Antibody replacements against an acyl carrier protein

The surface covered by the binder was a largely helical, acidic face of an acyl carrier protein from Oscillospiraceae, where leucine, valine and methionine side chains lay among aspartates and glutamates. The binder was an antibody Fv. All structures and binding effects described here were computed, and however reasonable they look, none was measured.

Target sequence: MNHTETLEKLEKIFHDYKDDLKPGELKPETTFEELDFDSLDVVDLMMACEDEFGVQIPEDAELKTVQDLLNLIEKTEA

Starting antibody: VH: QVQLVQSGAEVKKPGSSVKVSCKASGYTSRYDVMNWVRQAPGQGLEWMGWILPLLDDTYYNPKFKGRVTITADKSTSTAYMELSSLRSEDTAVYYCARDRVGSPIEYWGQGTTVTVSS VL: DIVMTQSPDSLAVSLGERATINCRSSQSLVGKRRDIELEWYQQKPGQPPKLLIYKASTRASGVPDRFSGSGSGTDFTLTISSLQAEDVAVYYCFHRYKSESTFGGGTKVEIK

Co-folded model of the target and the binder:
């Protein structure tokens, strides 16, 4: 799965948490803090991503941006 | 199913601290949250705070004015609640209660009675 | 902070009759995912609380269908359609919002 396809799937997942999220608005540099996500929201996103992509996000992952999540998904799938 | 087993009853003097443990077993998840809830005799339930061990994050009810500390040891699946500067009004049954993020609290410990008396 | 107000404080109901418990929040409990973050718990003497209802209206596994929840926004109701002897308990509403949580004051249900 290429970077663009992964981001498109992530936008679909993120839309469940922010229903006013427009296509293309989610960028790799977007922080979870900018989206008003707290730690419980981040964990909920991690679970959704693990289900969608069939991956397991490491416990020591430092997730602050969409890029961080993209890197983990793409690395684990490779 | 998850089972939560708490440490035994404690009798404490005012001004001291108490630390209650809660060990989880069964089908647990790294995404689980451990809550602490207390109930004074004849009173309602009072939420004290939670820990999300995965991110080592906590949130506390400000009513306790920084007297409560919640920690977790992931290797033993055990959460801890420490309440300092104890007062007689802290006499209560203390419960641990576990939920998965995004889910309601389904699992409760048996309760730990803490008695604070002179 | 969100205040949860339950009414009545106590309620006496004849066996087989309907019991109605109200819970009001000081602000909307609709979360980010459009879910209503309101739960109902039952507590019998000497026992920890037990989940009855979550998301305002969904029964937890194993909960009899005489228990139902309803409501929206700030006003919520727990209904026991036909009170049984084993339903004598204290009932609490509970919410989560922006990482904090609060129980209502509780409603004691007794047999009349």

Residues are numbered sequentially along each chain, without an antibody numbering scheme. At the start, the heavy chain covered the target's hydrophobic Leu40, Val43, Met46 and Met47, while the light chain met acidic residues including Asp16, Asp19, Asp38 and Asp41. Each mutant was made from, and compared with, the best design so far, called the incumbent.

1. Heavy-chain Y31H/V33R/L54E was combined with light-chain S99A. Tyr31, in CDR-H1, had packed against target Val43, Met46 and Met47 and hydrogen-bonded to Glu50. Val33 had grazed target Leu40, Leu54 had touched Met46 and Glu59, and Ser99 had hydrogen-bonded to Asp38. The mutant was predicted to be strongly deleterious. No reliable pose emerged, so any explanation is tentative, but charges placed beside Leu40 and the acidic Glu59 may have been costly.

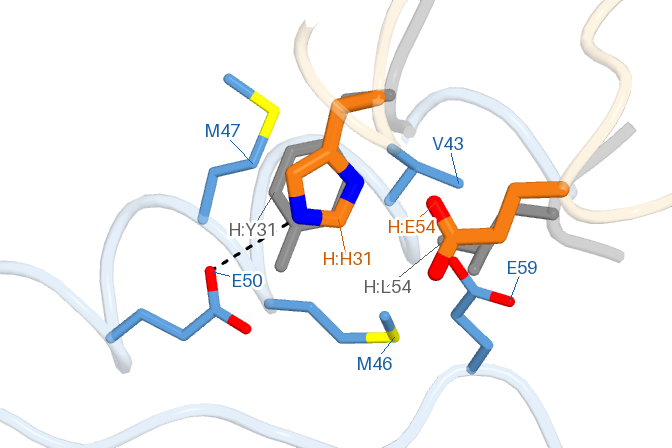
Heavy-chain Y31H/L54E near target Val43, Met46, Met47, Glu50 and Glu59, with old side chains gray, new ones orange and target residues blue. The close-ups each come from a single predicted structure, whose polar contacts are dashed; the text counts only contacts that most of the models share.

2. Heavy-chain R30K/L55W came with light-chain K32N/A56V. Arg30 had paired with target Glu50, and Leu55, in CDR-H2, had rested on Ser39 and Val43. Lys32, in CDR-L1, had bonded to target Asp41 and the Asp36 backbone, while Ala56 had no lasting contact. Predicted to be beneficial, this set became the incumbent. Lys30 kept the salt bridge, Asn32 hydrogen-bonded to both of its predecessor's partners, and Val56 stayed clear. Trp55 additionally reached target Val42 and Met46, so broader hydrophobic burial was a plausible, though unisolated, cause.

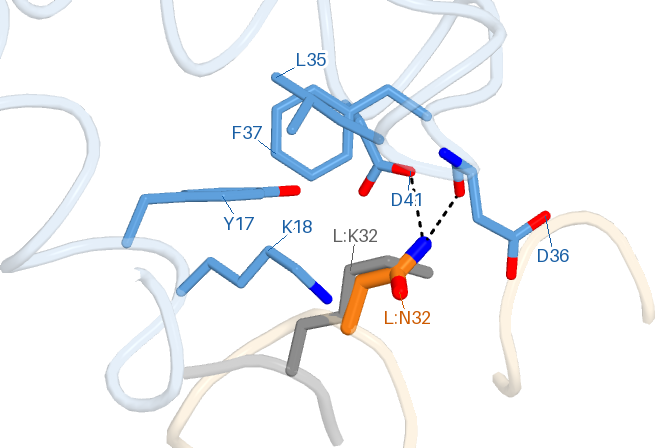
Light-chain K32N beside target Asp36, Phe37 and Asp41.

3. Heavy-chain Y31A/W55Y/V101N was joined by light-chain R34L. Tyr31 and Trp55 had covered the target's hydrophobic patch together with Val101 of CDR-H3, which touched Leu40, Val43, Asp44 and Met47. Arg34 had bonded to the target's Asp16 backbone. The prediction was strongly deleterious. Ala31 retained only Met47, Tyr55 lost Met46, and Asn101 and Leu34 made only glancing contact. Thinning the hydrophobic cover in several places probably explained much of the loss.

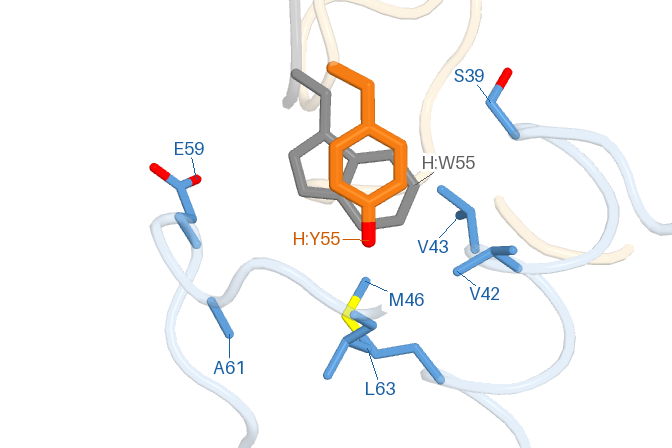
Heavy-chain W55Y by target Ser39, Val42, Val43 and Met46.

4. Heavy-chain Y31F/V33L/L52I accompanied light-chain N32Y. Tyr31 had hydrogen-bonded to target Glu50, Val33 and Leu52 had brushed Leu40, and Asn32 had contacted Asp36, Phe37 and Asp41. Together the replacements were predicted to be deleterious. Phe31 preserved the packing but lacked the hydroxyl for Glu50, and Tyr32 shifted toward target Lys18 and Asp19. Closer packing by Leu33 and Ile52 apparently did not compensate.

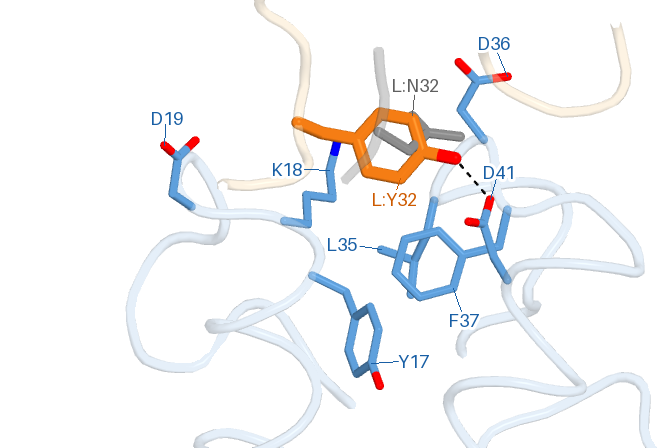
Light-chain N32Y among target Lys18, Asp19, Asp36, Phe37 and Asp41.

5. Heavy-chain L52I/V101L altered Leu52, at the fringe of target Ser39, Leu40 and Val43, and Val101, seated against Leu40, Val43, Asp44 and Met47. A strongly deleterious effect was predicted, and the complex could not be modelled with confidence. Because Ile52 had allowed a pose in mutant 4, suspicion fell on Leu101, perhaps too long for a snug site.

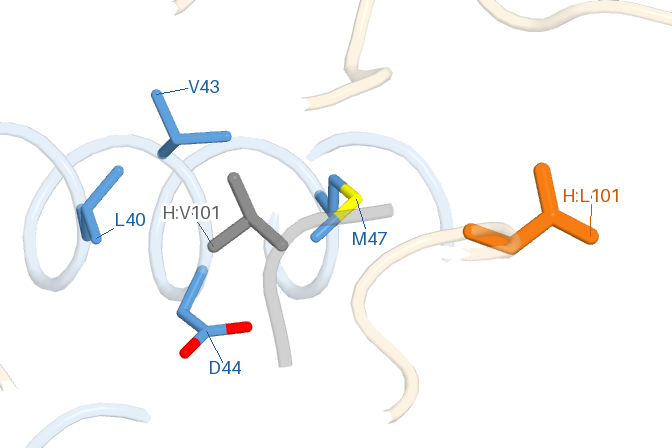
Heavy-chain V101L, laid onto the incumbent's pose, with target Leu40, Val43, Asp44 and Met47.

6. Heavy-chain L52F/L54Y put two aromatic rings into CDR-H2, where Leu52 had made light contact and Leu54 had leaned on target Glu59. This pair was predicted to be strongly deleterious. Yet Phe52 packed on target Leu40 and Val43, and Tyr54 reached Met46 and hydrogen-bonded to the backbone from Ile57 to Glu59. The contacts did not explain the result, a reminder that a fuller interface need not be a better one.

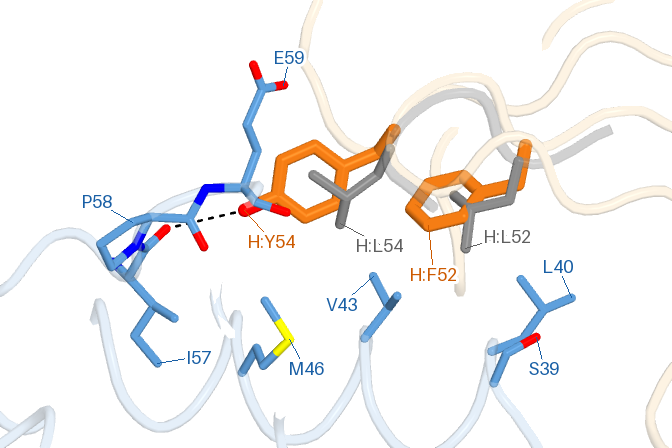
Heavy-chain L52F/L54Y near target Leu40, Val43, Met46, Ile57, Pro58 and Glu59.

7. Heavy-chain Y31N/V33W shrank the residue lying across target Val43, Met46, Met47 and Glu50 and enlarged the one skimming Leu40. The computed effect was strongly deleterious, with no dependable pose. Loss of the ring at position 31 fitted mutants 1 and 3, although crowding by Trp33 was also possible.

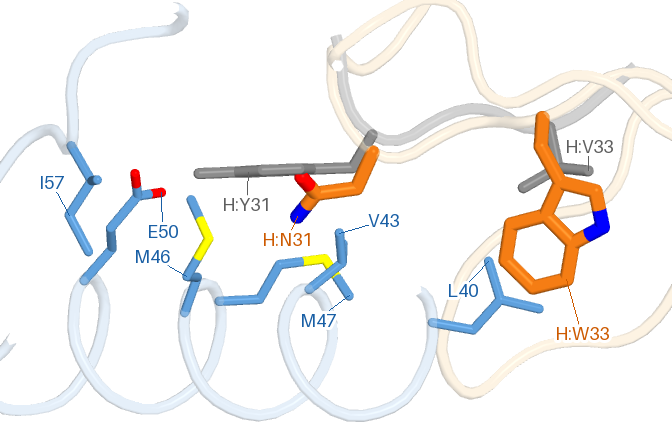
Heavy-chain Y31N/V33W, superimposed on the incumbent's pose, with target Leu40, Val43, Met46, Met47 and Glu50.

8. In heavy-chain K30V/L54K/W55I/G102Y, Lys30 had bonded to target Glu50 and the Ile57 backbone, Leu54 had touched Glu59, Trp55 had spanned Ser39, Val42, Val43 and Met46, and Gly102 had just reached Asp44. The combination was predicted to be deleterious. Val30 lost both bonds and Ile55 lost Val42. These losses may have outweighed new hydrogen bonds from Lys54 to the Ile57 backbone and from Tyr102 to target Asp41.

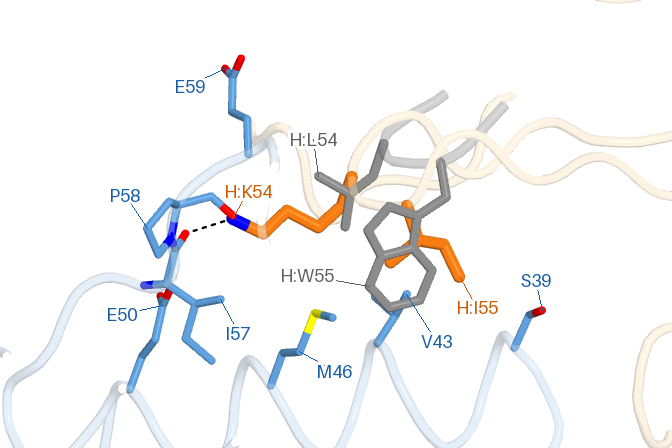
Heavy-chain L54K/W55I near target Ser39, Val43, Met46, Ile57 and Glu59.

9. Heavy-chain K30R/D32Y/S103G was paired with light-chain R33P. Lys30 had formed a salt bridge with target Glu50, Asp32 and Ser103 had no stable contacts, and Arg33 had met target Tyr17 and Asp44. The change was predicted to be neutral, and the incumbent stayed. Arg30 reproduced the lysine's contacts, and the other heavy-chain replacements remained off the target. Pro33 kept only Tyr17, but light-chain Arg34 gained salt bridges to target Asp38 and Asp41, possibly offsetting the lost one.

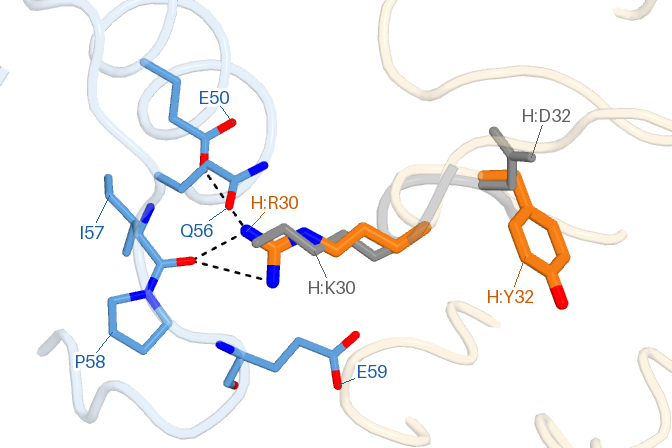
Heavy-chain K30R/D32Y near target Glu50, Ile57 and Glu59.

10. Heavy-chain W50Y/L52F came with light-chain N32L/R33S. Trp50 had packed on target Leu40, with Leu52 nearby. Asn32 had contacted target Asp36, Phe37 and Asp41, and Arg33 had contacted Tyr17 and Asp44. Here too the prediction was neutral. Tyr50 retained Leu40, and Phe52 packed on Leu40, Val43 and Ile57, while Leu32 and Ser33 largely disengaged. Heavy-chain packing may have balanced those losses. Since Phe52 was tolerated here, Tyr54 became the likelier liability in mutant 6.

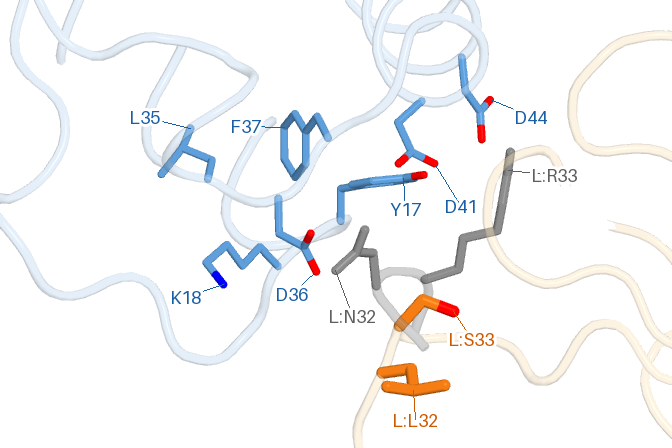
Light-chain N32L/R33S near target Tyr17, Asp36, Phe37, Asp41 and Asp44.

11. Heavy-chain K30S/W50F/L54V and light-chain K98H changed residues that had touched target Glu50, Leu40, Glu59 and Asp36, respectively. The mutant was predicted to be strongly deleterious and gave no trustworthy pose. Removing two salt-bridging lysines from an acidic interface was one possible cause, and smaller hydrophobic side chains were another.

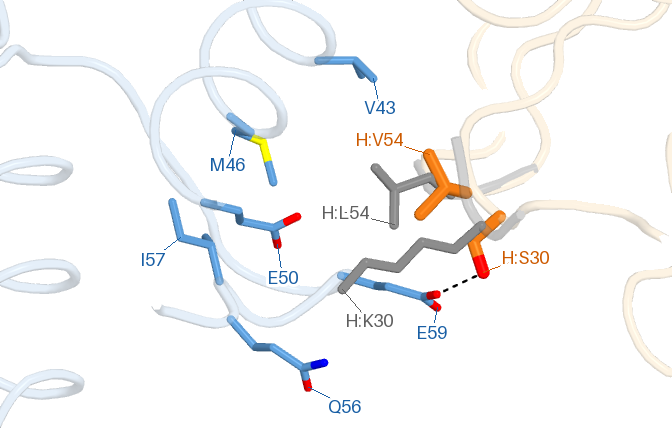
Heavy-chain K30S/L54V near target Met46, Glu50, Ile57 and Glu59.

12. Heavy-chain D57E and light-chain R33K each conserved charge. Asp57 had hydrogen-bonded to target Ser39, and Arg33 had packed on Tyr17 and paired with Asp44. The pair was predicted to be beneficial and was carried into a new incumbent. Both new residues kept those contacts. Light-chain Arg34 gained a backbone hydrogen bond with target Tyr17 and packing on Asp19, while heavy-chain Lys30 lost its salt bridge. CDR-L1 may have settled better, but the contacts offered no clear explanation.

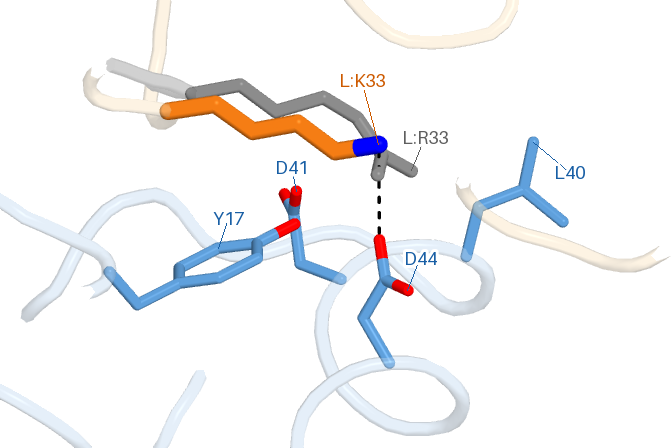
Light-chain R33K with target Tyr17, Leu40, Asp41 and Asp44.

13. Light-chain N32E/S99T replaced Asn32, hydrogen-bonded to target Asp41 and the Asp36 backbone, and Ser99 of CDR-L3, hydrogen-bonded to Asp38. A deleterious effect was predicted. Glu32 made no lasting contact, Thr99 only skimmed Asp38, and neighboring Arg34 lost its recent gains. Repulsion between the glutamate and the target's aspartates was a likely contributor.

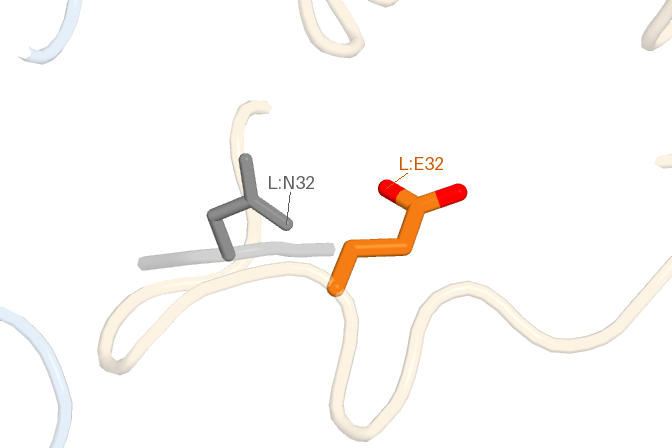
Light-chain N32E, with the old binder laid onto the new pose and no target residue close enough to draw.

14. Heavy-chain E57N/R100Y changed Glu57, hydrogen-bonded to target Ser39, and Arg100, packed against Met47. These replacements were predicted to be strongly deleterious. Asn57 preserved the hydrogen bond, whereas Tyr100 left the target. That pointed toward the loss of Arg100, whose long side chain offered both packing and a charge suited to an acidic protein, though neither replacement was tried alone.

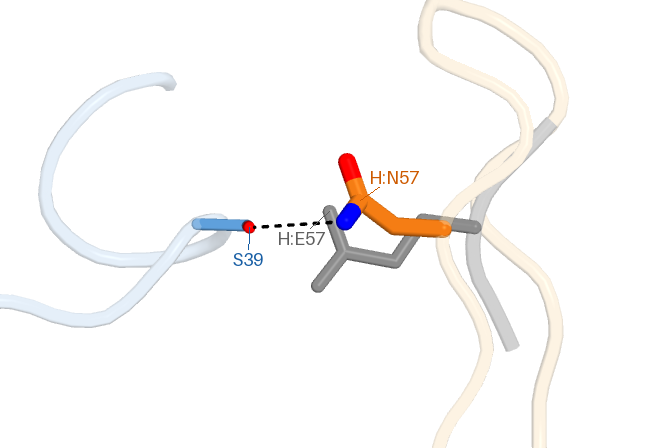
Heavy-chain E57N beside target Ser39.

15. Light-chain N32V/S99L put aliphatic side chains where Asn32 had hydrogen-bonded to target Asp36 and Asp41, and Ser99 to Asp38. The mutant, predicted to be beneficial, took over as the incumbent. Val32 packed on target Asp36 and Phe37, Leu99 packed on Asp38 and Leu40, and heavy-chain Lys30 regained its salt bridge to Glu50. Exposed hydrogen bonds compete with water, so trading them for nonpolar burial may have paid. Shape probably mattered too, since Leu32 had failed to engage in mutant 10.

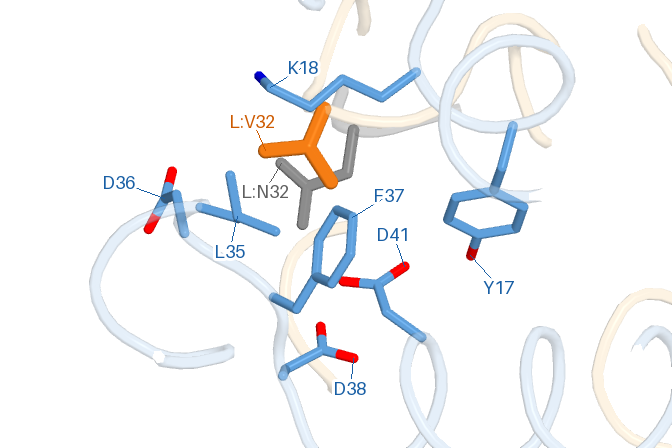
Light-chain N32V beside target Asp36, Phe37 and Asp41.

16. Heavy-chain W55L and light-chain V32G shortened Trp55, which had covered target Ser39, Val42, Val43 and Met46, and Val32, which had lain against Asp36 and Phe37. The predicted outcome was strongly deleterious. Leu55 held only Val43, Gly32 lost contact, and light-chain Lys33 and Arg34 gave up their bonds to target Asp44, Asp16 and Tyr17, although Arg34 found Asp41. Reduced burial and a more flexible CDR-L1 could both have contributed.

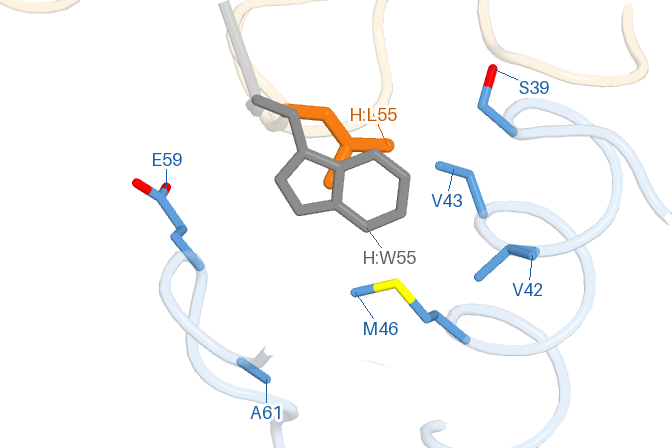
Heavy-chain W55L near target Ser39, Val42, Val43 and Met46.

The best design overall was mutant 15, carrying heavy-chain R30K/L55W/D57E and light-chain K32V/R33K/A56V/S99L. It was predicted to be a large improvement on the start, with moderate confidence in the modelled interface.

Final antibody: VH: QVQLVQSGAEVKKPGSSVKVSCKASGYTSKYDVMNWVRQAPGQGLEWMGWILPLWDETYYNPKFKGRVTITADKSTSTAYMELSSLRSEDTAVYYCARDRVGSPIEYWGQGTTVTVSS VL: DIVMTQSPDSLAVSLGERATINCRSSQSLVGVKRDIELEWYQQKPGQPPKLLIYKVSTRASGVPDRFSGSGSGTDFTLTISSLQAEDVAVYYCFHRYKLESTFGGGTKVEIK

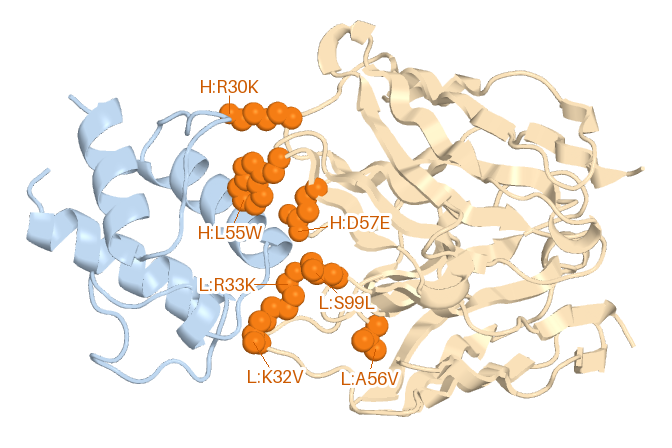
The whole final complex, with the target pale blue, the binder pale orange and side chains that differ from the start as orange spheres.

The predictions favored a well-fitted hydrophobic center over target Leu40, Val42, Val43, Met46 and Met47. On the heavy chain, that meant tyrosine at 31, with its hydroxyl on target Glu50, tryptophan at 55, compact valine at 101, an aromatic ring at 50, leucine at 54 and arginine at 100. On the light chain, Val32 and Leu99 extended the packing toward target Phe37 and Leu40.

Around that center, the predictions favored basic residues facing the target's carboxylates: heavy-chain lysine or arginine at 30 for Glu50, framework Lys74 for Glu59, and light-chain Lys33 and Lys98 for Asp44 and Asp36. Heavy-chain Glu57 supplied a hydrogen bond to target Ser39, and light-chain Arg34 held the backbone at Asp16 and Tyr17. Because replacements always came in groups, these preferences remained inferences. The changes to avoid appeared to be shrinking heavy-chain 31 or 55, lengthening or polarizing heavy-chain 101, stripping several positive charges at once, and adding acidic side chains beside the target's own.